# Fitting a nanobody to an Imm63 family immunity protein

A surface that mixes oily and charged groups poses a double problem. A binder must cover the nonpolar patches while giving polar groups partners to replace the water they lose. The largely helical site on this Clostridium Imm63 family immunity protein is such a surface, with aromatic side chains lying among acids and bases.

Target sequence (possibly a single domain): MKKSAYHYVISEKRQEIKHQVTKNLDELLYSTFKYITFEMACDYEVRNRMEGQDFRRLLFNKQLELINLISEEFSLLLKTEIEVILKKYPFKD

Starting nanobody: EVQLVESGGGLVQAGGSLRLSCVASGILRFFLFMAWYRQPPGNERDWVATIEGRKKNYADSVKGRFTVSRDNAKNTLYLQMNSLEPEDTATYYCWDKFFMIWGQGTLVTVSS

A model of the two together, with the target as the first chain:
Amino acid sequence: MKKSAYHYVISEKRQEIKHQVTKNLDELLYSTFKYITFEMACDYEVRNRMEGQDFRRLLFNKQLELINLISEEFSLLLKTEIEVILKKYPFKD
Amino acid sequence: EVQLVESGGGLVQAGGSLRLSCVASGILRFFLFMAWYRQPPGNERDWVATIEGRKKNYADSVKGRFTVSRDNAKNTLYLQMNSLEPEDTATYYCWDKFFMIWGQGTLVTVSS
């Protein structure tokens, strides 16, 4: 009983550590792809700039398109971040 | 709220060099649409340099002497100023096009 309880506690700790490592990897991947797709969307917007509208409209739409090709979950996370940004810094057309 | 803080200004002799820094706090961003402006004493704010993604542009008066760059890991925009002249004396500001915000400025004085 005592020996089995010790092994059980160690096994639970290993599961918790594996979960935390997986979460950290997802966070790292999201941050990495957010940067990559933002840089690609920036290059796209600079080349296709539409006068008379807020440049962030084309930028955000392109970044969302690109990151969705990688992960629908990342696209949803990014959309939420964009909504927070736009609440404080609305488009200015 | 995003805030921009410039630093690195000071007094320098003509021919010298300075590197200005602009650090962002608040929402994590990648500084892809940034500019440097300067305001000479008693004059209007003049454009100096722009960085949009990988595209860099400079005012004619600073081409070849100033270099804009960024370090996204540090959320920092830089302006490397070489071969400084007394006419470069000004308060230097960074500007973020994405959020349309200014920093507070850092004073550069170039003496003869």
């Amino acid at each position: 009983m005592k020996k089995s309880a010790y092994h059980y506690v160690i096994s639970e700790k290993r599961q918790e550590i594996k979960h935390q490592v997986t979460k950290n990897l997802d966070e790292l991947l999201y941050s990495t792809f957010k940067y990559i797709t933002f840089e690609m969307a920036c290059d796209y917007e600079v080349r296709n700039r539409m006068e008379g509208q807020d440049f962030r409209r084309l930028l955000f739409n392109k970044q969302l398109e690109l990151i969705n090709l990688i992960s629908e979950e990342f696209s949803l996370l990014l959309k939420t971040e964009i909504e927070v940004i736009l609440k404080k810094y609305p488009f200015k057309d | 709220e995003v805030q921009l803080v410039e630093s690195g200004g000071g007094l320098v002799q003509a021919g010298g060099s300075l590197r200005l820094s602009c650090v962002a706090s608040g929402i994590l961003r990648f500084f892809l649409f940034m500019a440097w402006y300067r305001q000479p004493p008693g004059n209007e704010r003049d454009w100096v340099a722009t960085i949009e993604g990988r595209k860099k542009n400079y005012a004619d008066s600073v081409k070849g002497r100033f270099t804009v760059s960024r370090d996204n890991a540090k959320n920092t925009l830089y302006l490397q100023m070489n071969s400084l002249e007394p006419e470069d004396t000004a308060t230097y500001y960074c500007w973020d096009k994405f959020f349309m915000i200014w920093g507070q400025g850092t004073l550069v004085t170039v003496s003869s």

Numbering is sequential along each chain and follows no antibody scheme. All structures and binding changes were computed rather than measured, reflecting how a structure prediction model judged each variant's interface. Each candidate was made from the baseline, the best design up to that point, and compared with it.

## F98L

The F98L candidate was predicted to perform like the baseline. In the binder's CDR3, F98 had rested against target F38, F55, R56, L59, F60 and I85, with a backbone hydrogen bond to R56. Leucine kept only the packing on R56 and F60. Elsewhere, binder K55 reached target V46 and binder F99 reached target I85, which may have compensated. F98 was retained.

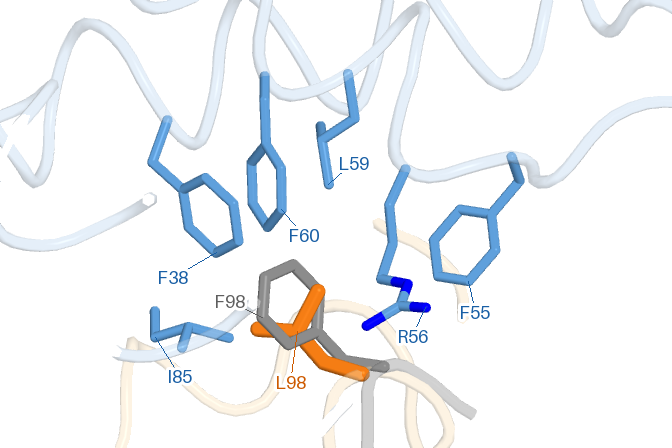
Binder F98L, with the old side chain in gray, the new one in orange, and target F38, F55, R56, L59, F60 and I85 in blue. These views use one predicted model apiece and draw its polar contacts as dashes; the text follows the consensus of the predictions, so the two can differ.

## E52V

Once E52V was introduced, the predicted interaction weakened sharply. E52, in CDR2, had formed a salt bridge with target R49, which valine cannot do. The model could not place the mutant reliably, so its contacts were unknown, but the lost charge pair was the likely cause.

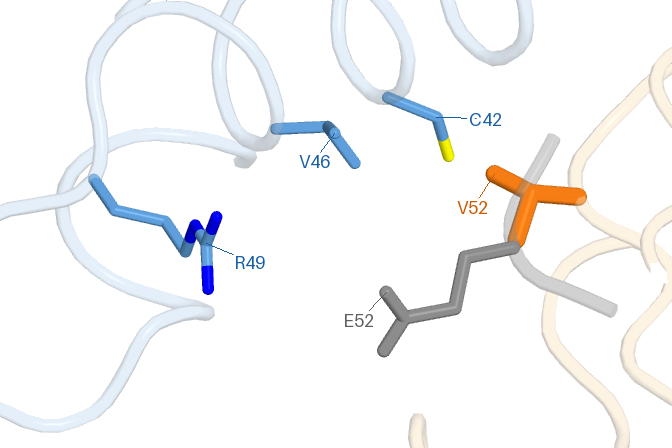
Binder E52V beside target C42, V46 and R49.

## F33Y

F33Y looked like a large improvement in predicted binding. The CDR1 ring still lay against target C42, F55 and L59, and its new hydroxyl formed a hydrogen bond with target E45. Tyrosine suits a position where a nonpolar patch borders a carboxylate, and this bond probably outweighed the loss of packing between binder M100 and target K92. The candidate became the baseline.

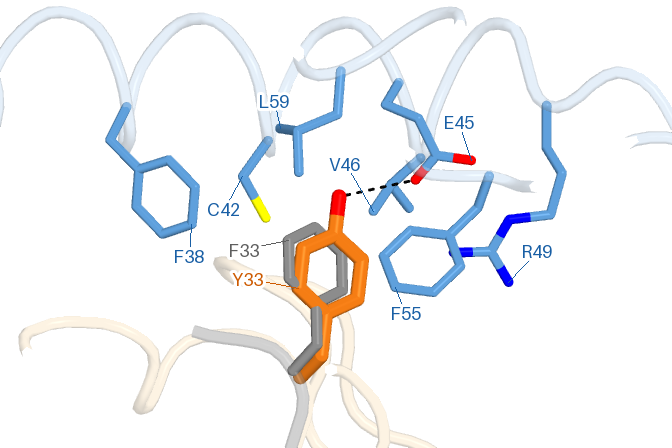
Binder F33Y among target F38, C42, E45, F55 and L59.

## L32F

The L32F variant was judged inconsequential for predicted binding. At this CDR1 position, phenylalanine preserved leucine's contacts with target F38, E39 and C42 and added Y35, while binder Y33 also reached F38. The extra contact brought no clear advantage, and leucine stayed.

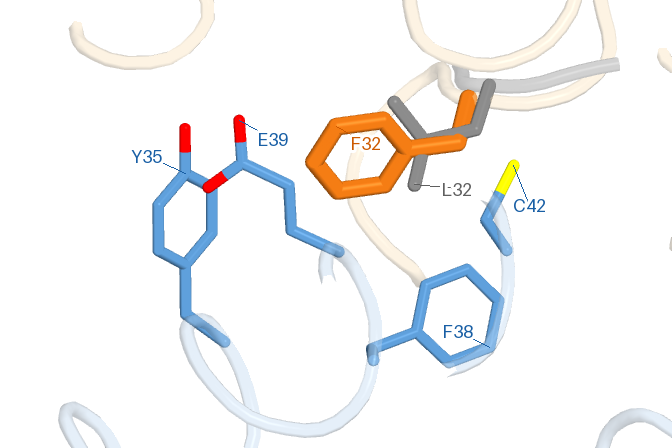
Binder L32F against target Y35, F38, E39 and C42.

## F30W/R54P/K97V

Carrying F30W/R54P/K97V, the modelled complex appeared far less stable than the baseline. Binder F30 had lain on target F38. Binder R54 had paired with target D43, though close to the like charge of R47, and binder K97 had touched target F55 near R49. The mutations enlarged a ring, removed a salt bridge and introduced a backbone-restricting proline. With no dependable structure and several simultaneous changes, the loss could not be assigned to any one.

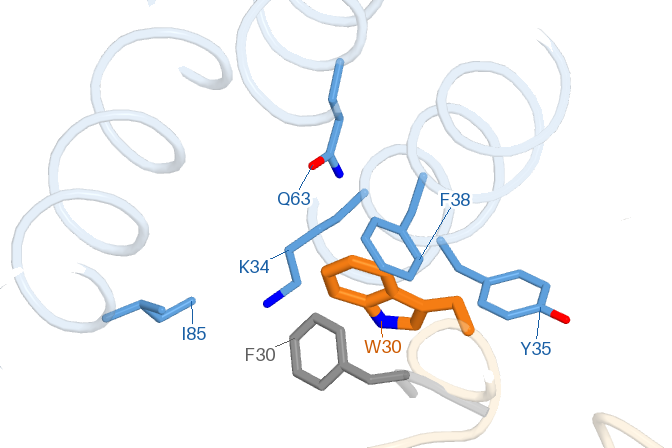
F30W in the variant laid onto the earlier design's pose, near target K34, Y35 and F38.

## L32V

For L32V, the prediction was weaker binding. The shorter valine still met target F38 and C42 but no longer reached E39, and binder F98 lost its contact with target F55. Position 32 seemed to need more reach than valine offers.

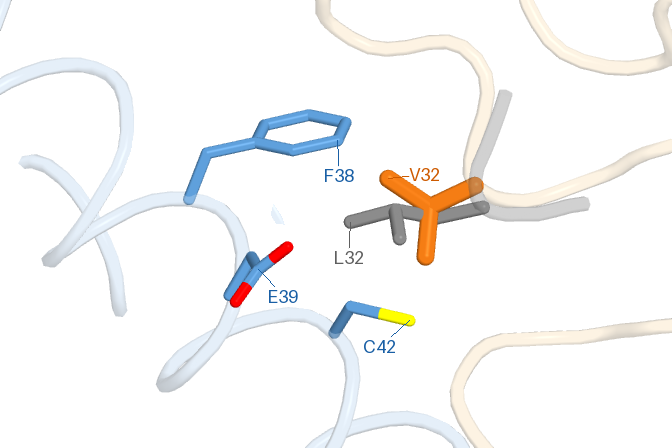
Binder L32V beside target F38, E39 and C42.

## G53L

The G53L candidate was predicted to underperform the baseline. In CDR2, glycine had only grazed target C42 and D43, whereas leucine pressed against D43. Binder Y33 gained packing on target V46 and a hydrogen bond to the C42 backbone, and binder M100 regained target K92. However, the binder's framework residue N72 lost its hydrogen bond to target Y35, suggesting that the added bulk had shifted the fit.

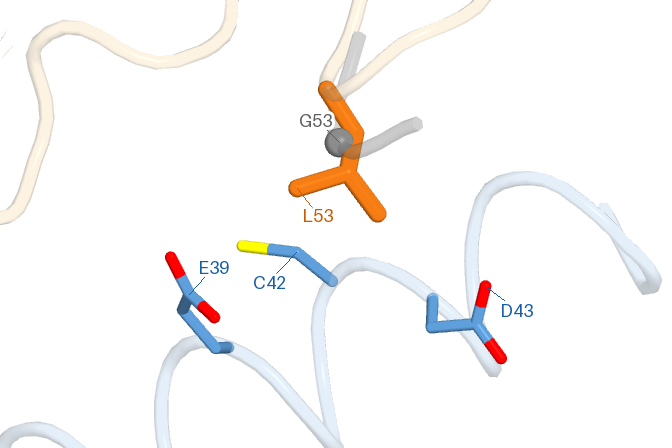
Binder G53L beside target E39, C42 and D43.

## F30Y

With F30Y in place, the predicted interaction persisted essentially unaltered. Either CDR1 ring lay on target F38, and the hydroxyl found no hydrogen-bond partner on the target. The mutation was not adopted.

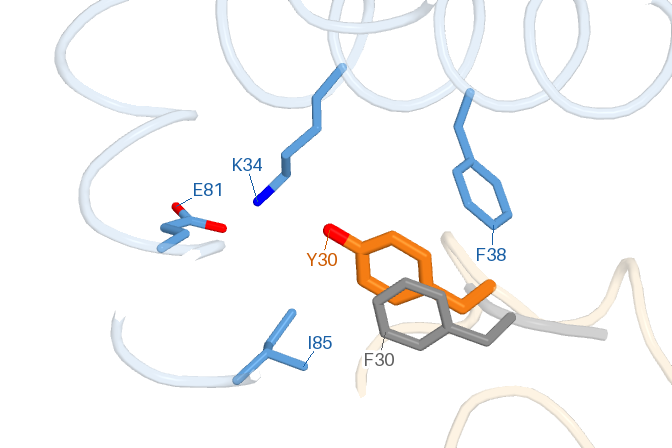
Binder F30Y near target K34, F38, E81 and I85.

## M100Q

M100Q looked like an even exchange in the prediction. The CDR3 methionine had only brushed target K92, while glutamine formed a hydrogen bond with it. Bonds to a flexible lysine often earn little because water competes for them, which may have applied here. Methionine stayed.

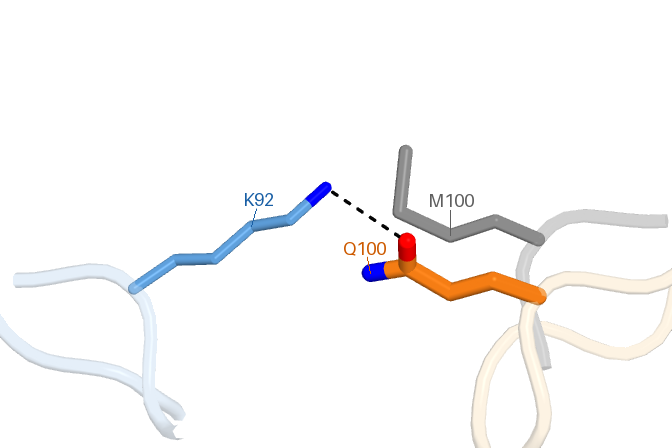
Binder M100Q beside target K92.

## R29S/F30Y/F99I

The R29S/F30Y/F99I variant was predicted to be beneficial. Binder R29 had skimmed target Y35 and F38, and serine skimmed only F38. Binder Y30 now lay against both rings, while I99 kept the contact that F99 had made with target Y89. A smaller neighbor may have let the tyrosine settle, but F30Y alone had been neutral and neither other mutation was isolated. All three entered the baseline.

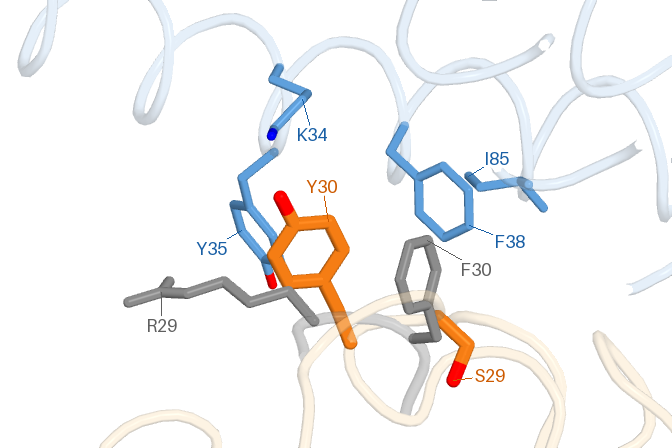
Binder F30Y and R29S near target K34, Y35, F38 and I85.

## Y33H

Carrying Y33H, the complex was predicted to be much less stable than the baseline, and no trustworthy binding geometry emerged. Histidine is shorter and more polar than tyrosine. It probably could neither span the distance to target E45 nor cover C42, F55 and L59 as a phenyl ring did.

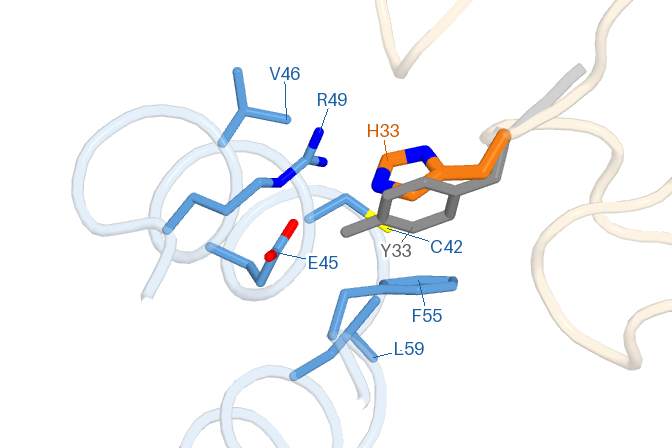
Binder Y33H among target C42, E45, F55 and L59.

## G53W

For G53W, the computed verdict was a poorer binder. Where glycine had grazed target C42, tryptophan covered E39, C42 and D43 and formed a hydrogen bond with D43. Binder Y33 gained the same contacts as with G53L, but binder L32 lost target E39 and the bond from binder N72 to target Y35 broke again. Filling this space apparently cost more than it returned.

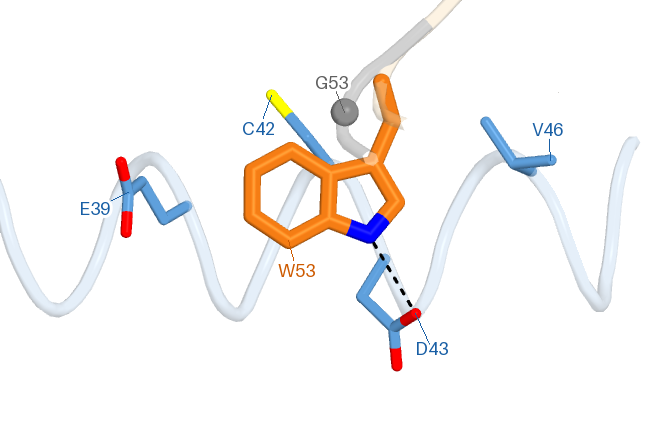
Binder G53W against target E39, C42 and D43.

## S29R/Y30F/L32I

The S29R/Y30F/L32I candidate was predicted to fall far below the baseline. The restored binder R29 leaned on target F38, but F30 held no consistent contact where tyrosine had covered Y35 and F38. Binder I32 kept target F38 and C42 and lost E39, as valine had. That parallel suggested that beta-branching fits poorly at position 32, although the reversions could also have contributed.

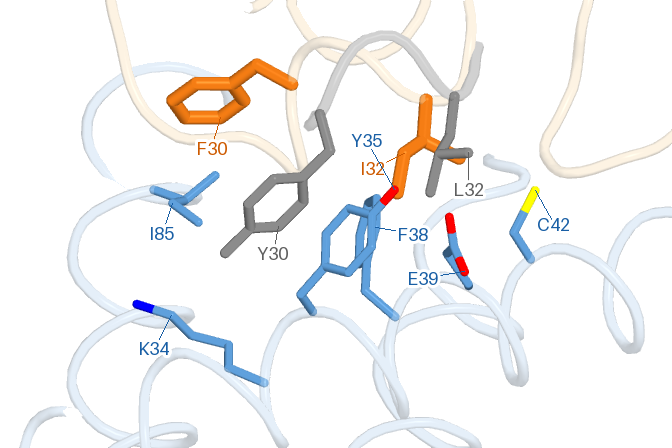
Binder L32I and Y30F near target Y35, F38, E39 and C42.

## L28F/Y30I/G53F

Once L28F/Y30I/G53F was introduced, the modelled interaction weakened. In CDR1, F28 kept leucine's contacts with target I85 and Y89, while I30 held target F38 but gave up Y35. Binder F53 covered target E39, C42 and D43, with the same gains and losses elsewhere as G53W. This repetition made position 53 a plausible cause, though not an isolated one.

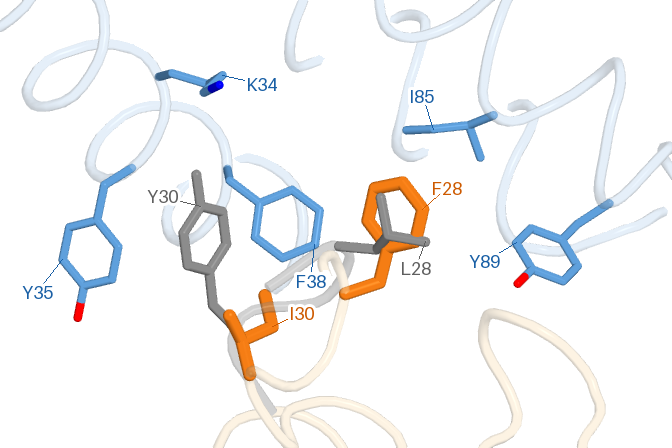
Binder L28F and Y30I near target Y35, F38, I85 and Y89.

## L32F with S29, Y30 and I99 present

In this background, L32F looked like an improvement in predicted binding. Phenylalanine again added target Y35 to leucine's contacts with F38, E39 and C42. The contacts did not explain why the same mutation had earlier been neutral, although binder Y30, now also on Y35, may have helped organize an aromatic cluster. The candidate became the baseline.

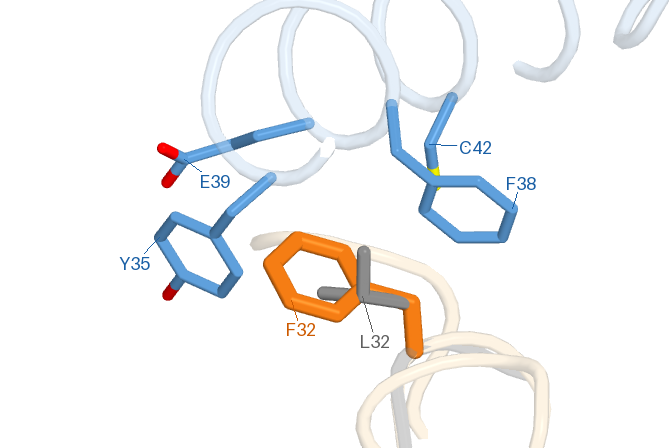
Binder L32F against target Y35, F38, E39 and C42.

## K97L

The K97L variant proved inconsequential in the prediction. Leucine removed a positive charge from CDR3 near target R49 but only grazed F55, on which lysine had packed. Relieved repulsion and lost packing may have cancelled, and lysine was retained.

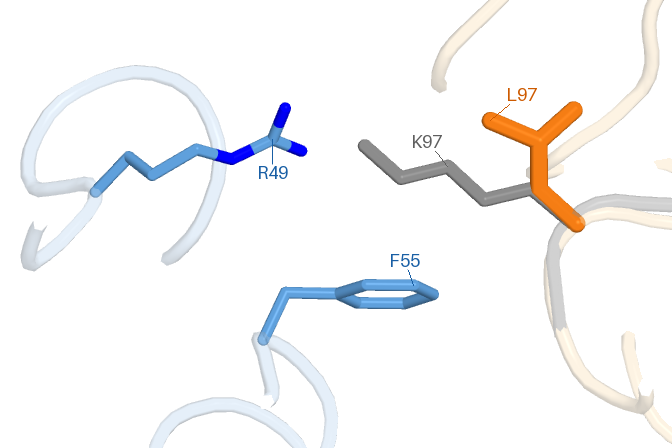
Binder K97L beside target R49 and F55.

## The resulting design

The best design carried R29S/F30Y/L32F/F33Y/F99I. Its interface was modelled with confidence, and it was predicted to bind far better than the starting nanobody.

Final sequence: EVQLVESGGGLVQAGGSLRLSCVASGILSYFFYMAWYRQPPGNERDWVATIEGRKKNYADSVKGRFTVSRDNAKNTLYLQMNSLEPEDTATYYCWDKFIMIWGQGTLVTVSS

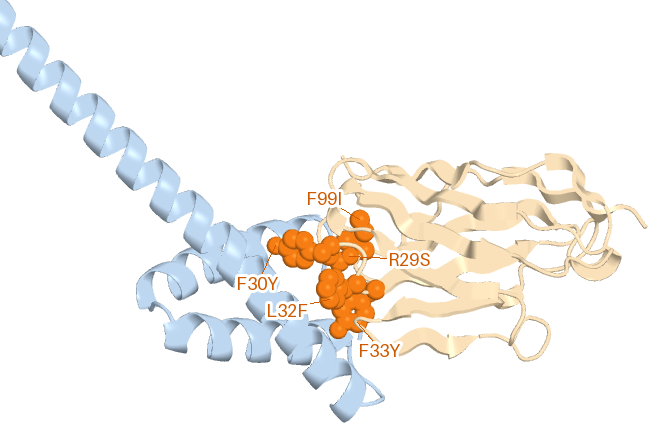
The whole final complex, with the target in pale blue, the binder in pale orange and the side chains that differ from the start as orange spheres.

## What this target wants

The predictions favored an aromatic CDR1 supported by well-placed polar bonds. Binder position 33 did best with tyrosine, which covered target C42, F55 and L59 while bonding to E45. Position 32 needed enough reach to meet target E39, and phenylalanine did best once S29, Y30 and I99 were present, sharing target Y35 and F38 with Y30. Glutamate at binder position 52, opposite target R49, appeared crucial.

The best design also kept the salt bridge from binder R54 to target D43 and the hydrogen bond from binder N72 to target Y35, though neither was tested alone. CDR3 was more tolerant: F98 made broad contacts yet could give way to leucine, and K97L and M100Q changed little.

The predictions argued against histidine at binder position 33, valine at 52, beta-branched residues at 32, and bulky replacements for G53, whose added contacts consistently came with a poorer predicted fit.